# Fitting a nanobody to a RelE/ParE family toxin

A helical surface that mixes exposed hydrocarbon with charged groups poses a chemical problem: a binder must cover the greasy parts without stripping water from charges it cannot compensate. Here that surface belongs to a type II toxin-antitoxin system RelE/ParE family toxin from unclassified Gemmatimonas. All structures and binding outcomes are predictions, with no experiments behind them.

Target sequence: MLPLRWTELAVTNLADIADFISQNSPIYAESVVARIEQQVRHLRSHPHMGKPAPEAGDLDIRELVVDSFRVFYRARHDGIELLAIVHGRQQLPNLE

Starting nanobody: QVQLVESGGGLVQAGGSLRLSCAASGFTISSNQMYWYRQAPGKEREWVAAISASGGSTRYADSVKGRFTISRDNAKNTVYLQMNSLKPEDTAVYYCNVLYLDSSNRIRFYWGQGTQVTVSA

Residues are numbered sequentially along each chain, not by an antibody scheme. At the start, the binder's CDR3 loop covers nonpolar target residues including Trp6, Leu14 and Val33, while CDR1, CDR2 and the framework meet the helix around the target's Asp19. Each trial changes the binder and is compared with the best design so far.

## Trial 1: Arg106Phe

Problem: Does Arg106Phe weaken the predicted interaction?

Solution: No, it tightens, and the change is kept. In CDR3, Arg106 lies against the target's Arg41, pairing two positive charges. Phenylalanine packs on both Arg41 and the target's Glu37. Removing the repulsion probably helps, although the binder's Ile107 loses touch with target Val11.

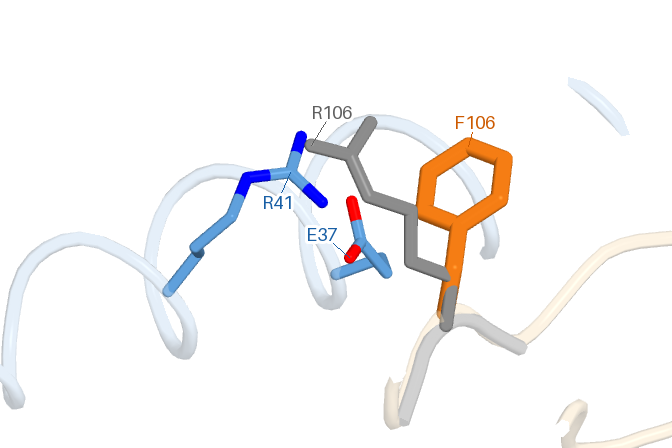
Arg106Phe beside target Glu37 and Arg41, with the old side chain gray, the new one orange and target residues blue. Throughout, dashed lines are the polar contacts of just the one model drawn; only those that persist from model to model count as bonds in the text.

## Trial 2: Ile107Leu

Problem: What would you expect from Ile107Leu?

Solution: Expect much weaker binding; the change is dropped. This CDR3 isoleucine rests on the target's Trp6, Leu14 and Glu37, and with leucine the complex cannot be modelled reliably. The two are isomers, so the position of the branch probably matters.

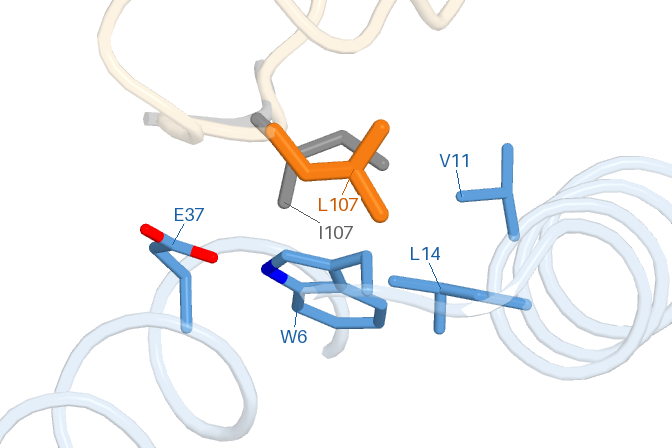
Ile107Leu with target Trp6, Val11, Leu14 and Glu37.

## Trial 3: Ser57Thr/Leu101Phe

Problem: What does Ser57Thr/Leu101Phe do to predicted affinity?

Solution: It lowers it sharply, and neither change stays. Ser57 in CDR2 has no lasting target contact, while Leu101 in CDR3 leans on the target's Trp6. The variant has no dependable placement. A phenyl ring might crowd Trp6, but the two effects cannot be separated.

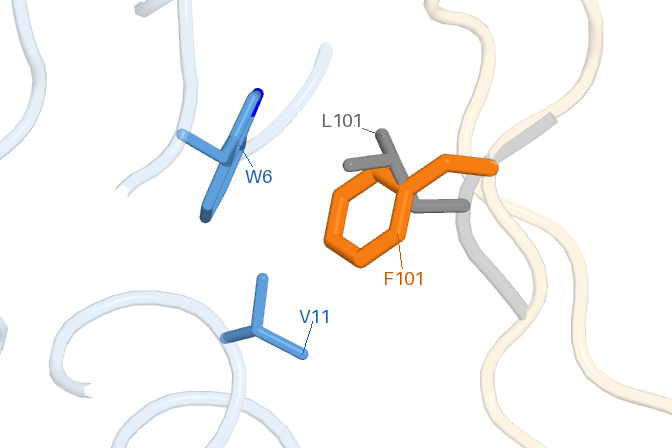
Leu101Phe with target Trp6 and Val11.

## Trial 4: Tyr35Asp

Problem: Is Tyr35Asp an upgrade?

Solution: Yes, a large predicted upgrade, and it is carried forward. Tyr35 in CDR1 hydrogen-bonds to the backbone of target Ala15 and packs on target Asp19. Aspartate gives up both and puts like charge near Asp19, so its own contacts do not explain the gain.

Elsewhere, the binder's Gln33 switches its hydrogen bond from target Asp16 to Asp19, Ile107 regains target Val11, and Leu99 loses target Val33. Removing the ring may let the helix sit more comfortably.

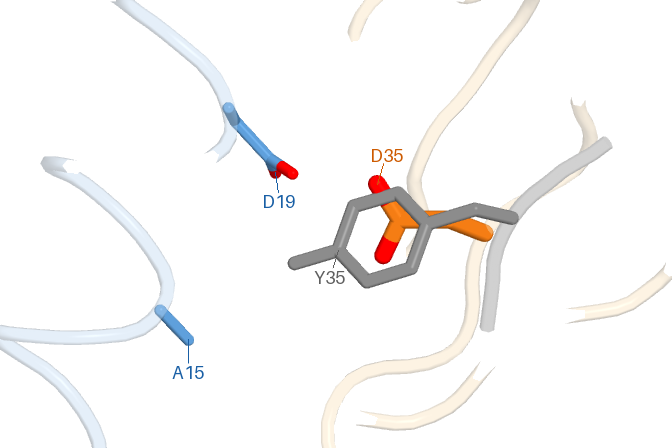
Tyr35Asp with target Ala15 and Asp19.

## Trial 5: Ser52Arg

Problem: If Ser52Arg is introduced, does predicted binding go down?

Solution: No, it holds about steady, and serine stays. This CDR2 serine has no regular target partner. Arginine forms a salt bridge with target Asp16, and the binder's Glu44 newly touches target Ile27. The bridge may only repay the cost of removing water and immobilizing a long side chain.

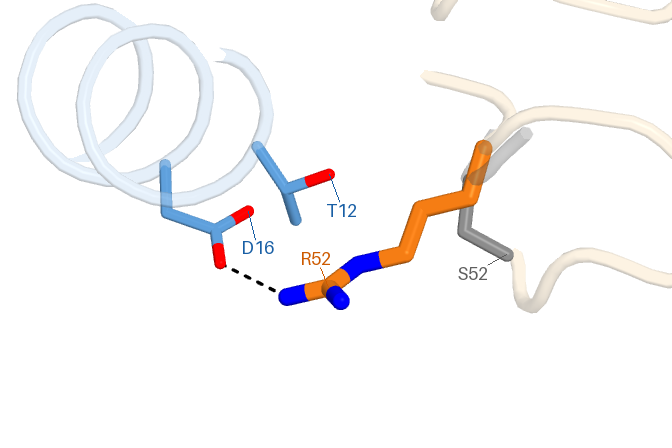
Ser52Arg with target Thr12 and Asp16.

## Trial 6: Phe106Leu/Ile107Leu

Problem: Does Phe106Leu/Ile107Leu weaken the modelled interaction?

Solution: Yes, greatly, so the pair is discarded. Leu106 keeps target Glu37 but loses Arg41; Leu107 keeps target Trp6 and Leu14 but loses Val11 and Glu37. The binder's Gln33 gains a hydrogen bond to the target's Ala15 backbone, while its Trp111 loses one to target Glu30. Trial 2 makes Leu107 the likelier cause.

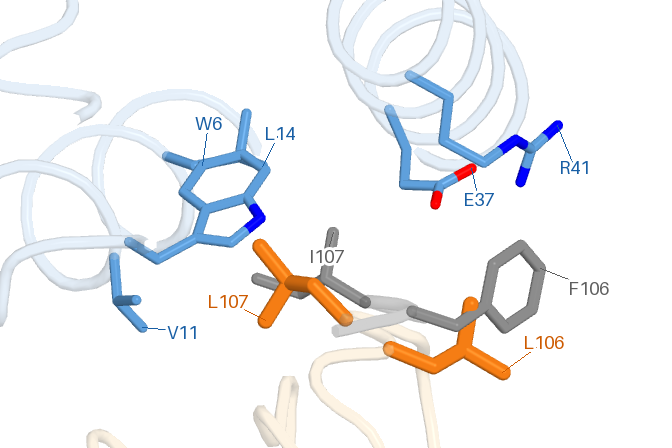
Phe106Leu/Ile107Leu with target Trp6, Val11, Leu14, Glu37 and Arg41.

## Trial 7: Leu99Ile

Problem: What would you expect if Leu99Ile were applied?

Solution: Expect far weaker binding; leucine remains. Leu99 in CDR3 sits against the target's Leu14 and Ala15, and isoleucine leaves the binding arrangement uncertain. Branching nearer the backbone presumably spoils a close fit against this helix.

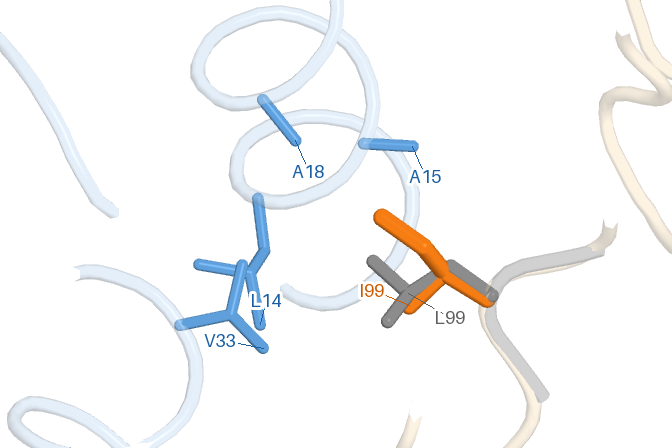
Leu99Ile with target Leu14, Ala15, Ala18 and Val33.

## Trial 8: Phe106Arg/Phe109Met

Problem: What does Phe106Arg/Phe109Met do to computed affinity?

Solution: It lowers it, and both phenylalanines stay. Arg106 forms a salt bridge with target Glu37 but again brings positive charge against Arg41. In CDR3, Phe109 covers the target's Ala18, Glu30 and Val33, whereas methionine reaches only Glu30. Although the binder's Leu99 recovers Val33, repulsion, thinner packing or both could account for the decline.

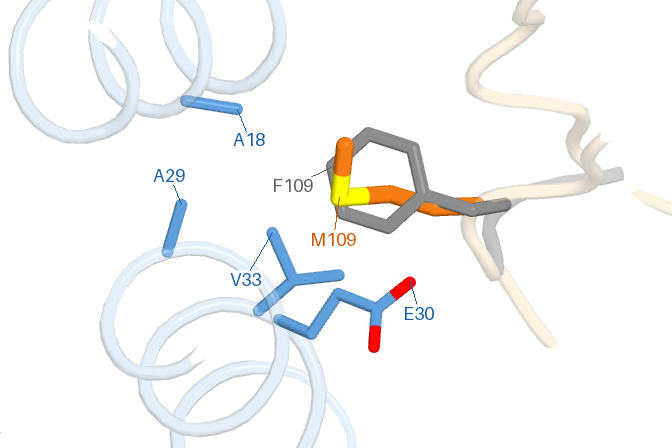
Phe109Met with target Ala18, Ala29, Glu30 and Val33.

## Trial 9: Asp35His

Problem: Is Asp35His an upgrade?

Solution: No, it is a steep predicted downgrade and is set aside. Histidine removes the like charge beside target Asp19 but only grazes that residue, and the binder's Ile107 loses target Val11. As with tyrosine, a ring may be too bulky here.

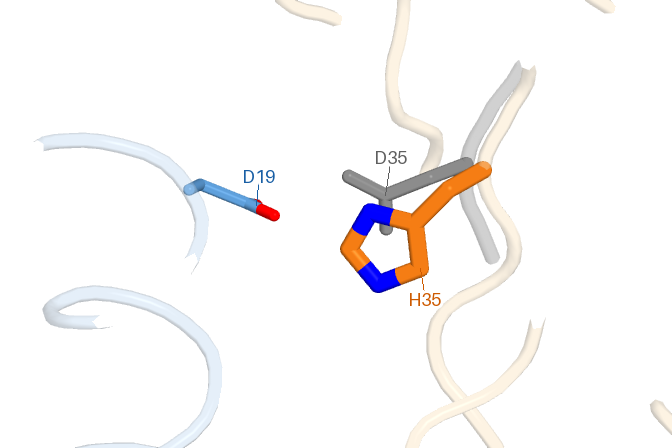
Asp35His with target Asp19.

## Trial 10: Leu99Trp

Problem: With Leu99Trp, does predicted binding go down?

Solution: Yes, it drops heavily, and leucine is retained. Its packing on target Leu14 and Ala15 gives way to a complex with no trustworthy geometry. The indole probably needs more room than this spot offers.

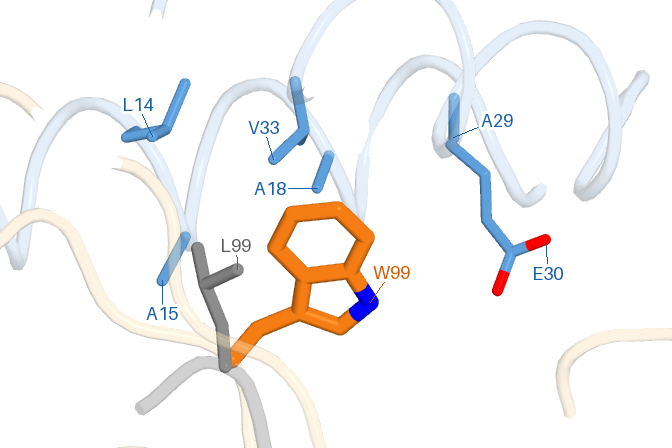
Leu99Trp laid onto the earlier design's pose, with target Leu14, Ala15, Ala18, Ala29, Glu30 and Val33.

## Trial 11: Gln33Asn/Phe106Val

Problem: Does Gln33Asn/Phe106Val weaken the predicted interaction?

Solution: No, it tightens, making this the best design so far. In CDR1, Gln33 hydrogen-bonds only to target Asp19; the shorter asparagine bonds to both Asp16 and Asp19 and packs on Ala15. Val106 scarcely reaches target Glu37 and Arg41, which phenylalanine covers. The binder's Leu99 gains target Val33, while Ile107 loses target Val11. This comparison alone cannot divide the credit.

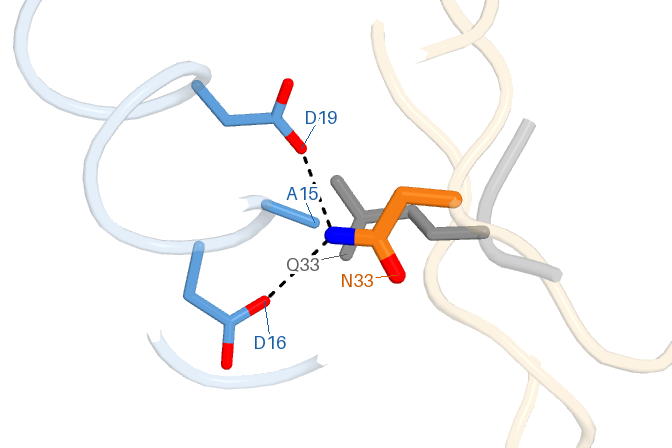
Gln33Asn with target Ala15, Asp16 and Asp19.

## Trial 12: Asn33Gln

Problem: What would you expect from Asn33Gln?

Solution: Expect weaker binding; asparagine stays. Glutamine keeps the bond to target Asp19 but loses Asp16 and Ala15. The binder's Leu99 and Leu101 lose target Val33 and Val11 respectively, though Ile107 regains Val11. With Val106 unchanged, this isolates a benefit from asparagine, whose length apparently suits both aspartates.

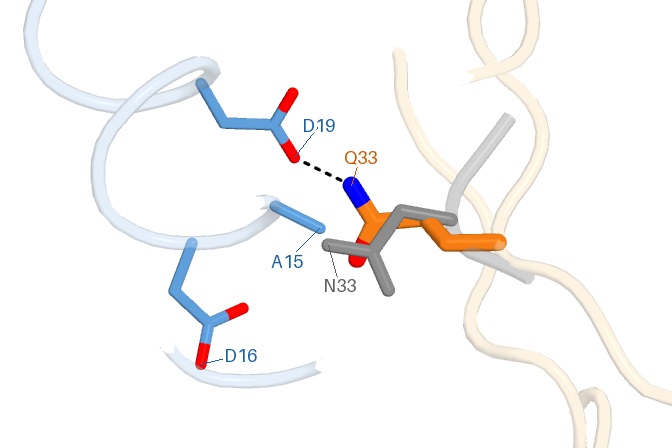
Asn33Gln with target Ala15, Asp16 and Asp19.

## Trial 13: Leu99Trp

Problem: What does Leu99Trp do to predicted affinity with Asn33 and Val106 present?

Solution: It again lowers it drastically and is rejected. Leucine now touches target Leu14, Ala15 and Val33, while tryptophan yields no convincing complex. The changes elsewhere seem to make no room for it.

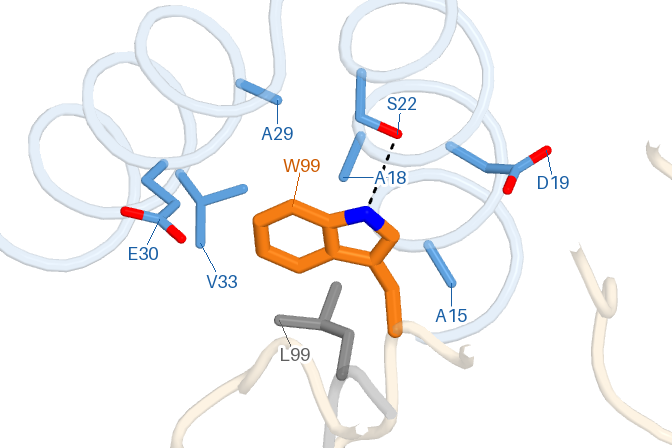
Leu99Trp with target Ala15, Ala18, Asp19, Ser22, Ala29, Glu30 and Val33.

## Trial 14: Asp35Tyr

Problem: Is Asp35Tyr an upgrade?

Solution: No, a major predicted downgrade, so aspartate stays. Tyrosine replaces the like-charge pairing with packing on target Asp19, and the binder's Trp111 gains packing on target Glu30. However, the binder's Asn33 loses its contacts with Ala15, Asp16 and Asp19. The ring seems to obstruct its neighbor's access to the helix.

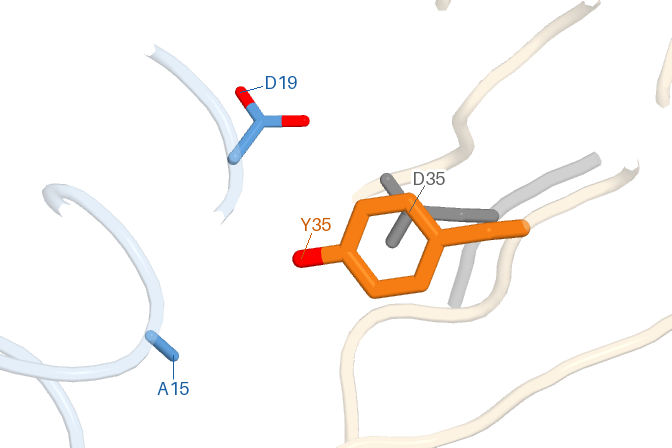
Asp35Tyr with target Ala15 and Asp19.

## Trial 15: Ile107Arg

Problem: If Ile107Arg is introduced, does predicted binding go down?

Solution: Yes, it plunges, and isoleucine remains. Arginine could in principle pair with target Glu37, but no reliable complex emerges. Isoleucine also covers target Trp6 and Leu14, a nonpolar patch probably ill-suited to a long, charged side chain.

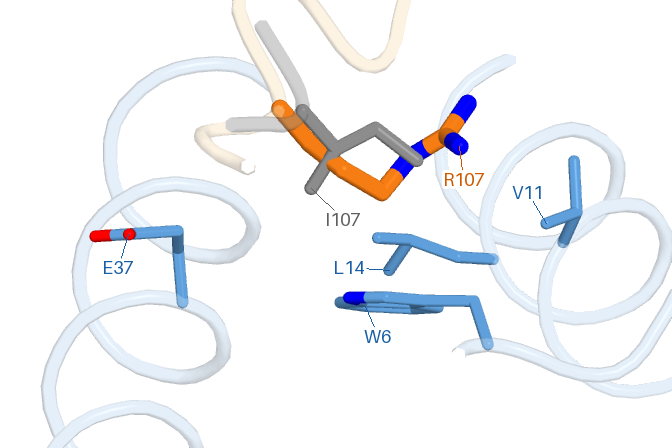
Ile107Arg with target Trp6, Val11, Leu14 and Glu37.

## Trial 16: Asn33Phe/Ala50Thr

Problem: Does Asn33Phe/Ala50Thr weaken the computed interaction?

Solution: Yes, severely, and neither change is kept. Phenylalanine still packs on target Ala15 but cannot hydrogen-bond to Asp16 or Asp19. In CDR2, Ala50 only brushes Asp19, whereas threonine bonds to it. Losing asparagine's bonds is a plausible cause, though threonine's effect is not isolated.

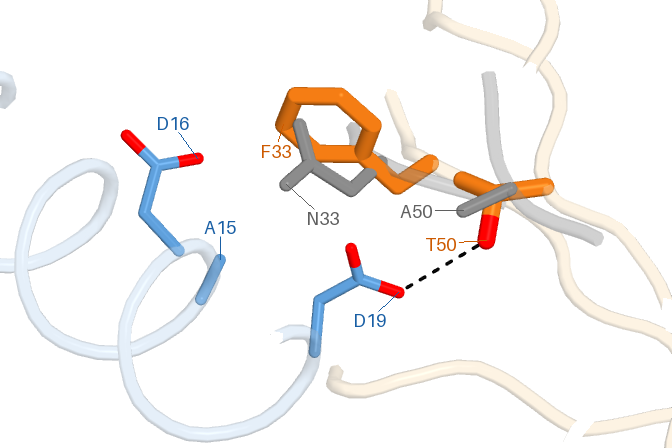
Asn33Phe/Ala50Thr with target Ala15, Asp16 and Asp19.

## Trial 17: Asn33Tyr

Problem: What would you expect from Asn33Tyr?

Solution: Expect much weaker binding; asparagine is retained. Tyrosine packs on target Ala15 and Asp19 and bonds to Asp19, but misses Asp16. The binder's Arg59 gains packing on Asp19, while Leu101 loses target Val11. Extra bulk apparently cannot replace a compact amide serving both aspartates.

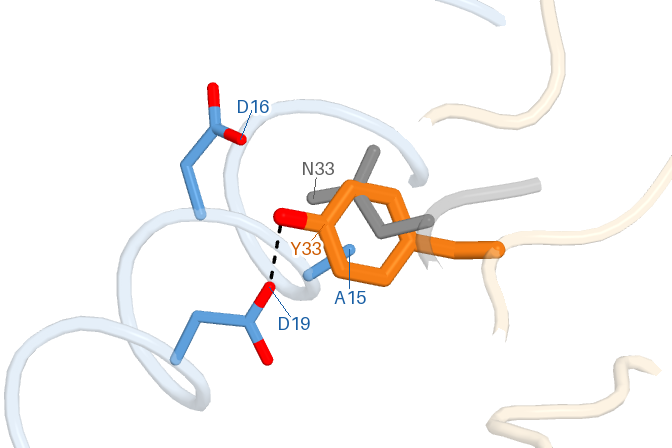
Asn33Tyr with target Ala15, Asp16 and Asp19.

## Trial 18: Asp35Asn/Phe109Lys

Problem: What does Asp35Asn/Phe109Lys do to predicted affinity?

Solution: It lowers it greatly, and the pair is dropped. Asparagine would remove the like charge near target Asp19, while lysine replaces the ring covering target Ala18, Glu30 and Val33. The resulting placement is too uncertain to interpret. Charge on that largely nonpolar patch may be costly, but neither change is tested alone.

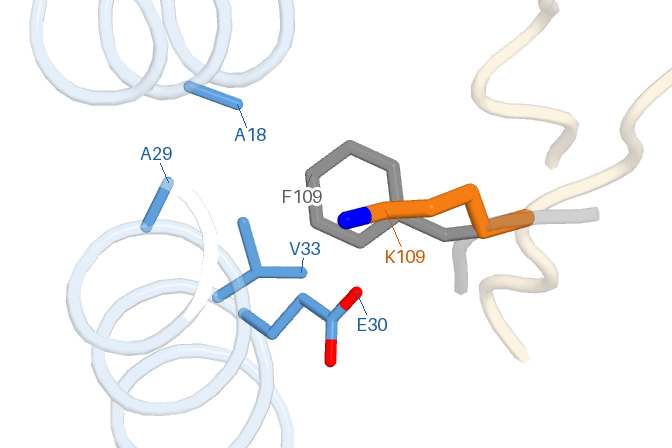
Phe109Lys with target Ala18, Ala29, Glu30 and Val33.

## The resulting design

The overall best comes from trial 11 and differs from the start by Gln33Asn/Tyr35Asp/Arg106Val. It is predicted to bind far better than the starting nanobody, with a confidently modelled interface.

Final sequence: QVQLVESGGGLVQAGGSLRLSCAASGFTISSNNMDWYRQAPGKEREWVAAISASGGSTRYADSVKGRFTISRDNAKNTVYLQMNSLKPEDTAVYYCNVLYLDSSNVIRFYWGQGTQVTVSA

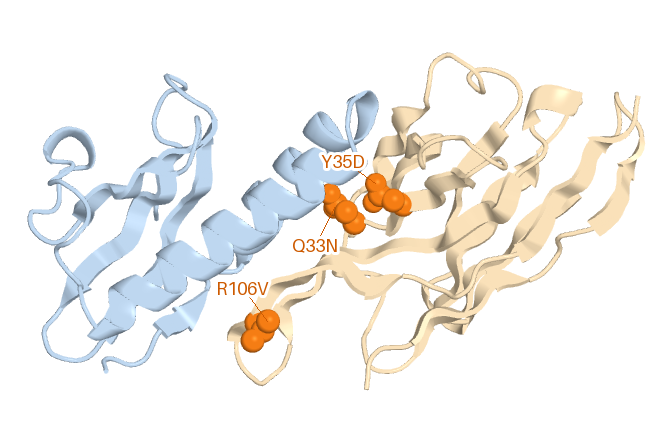
The final complex, with the target pale blue, the binder pale orange and side chains that differ from the start as orange spheres.

## What this target wants

The predictions favor closely fitted nonpolar side chains in CDR3: Leu99 on target Leu14, Ala15 and Val33, and Ile107 on target Trp6, Leu14 and Glu37. Even isomers fare poorly at these positions. Leu101 covers target Trp6 and Val11, and Phe109 covers target Ala18, Glu30 and Val33, though their replacements are tested only in pairs. Position 106 appears to do better uncharged beside target Arg41, and needs little contact.

In CDR1, the predictions favor compact polar residues: Asn33 to bridge target Asp16 and Asp19, and Asp35 despite its charge. Untested supporting contacts come from the binder's Tyr37 and Trp47 around target Ser22, Asn105 at the target's Leu4 backbone, and Trp111 at target Glu30.

On these predictions, avoid rings at binder positions 33 and 35, extra bulk or shifted branching at 99, and leucine or arginine at 107. An added salt bridge or hydrogen bond does not by itself promise a better design.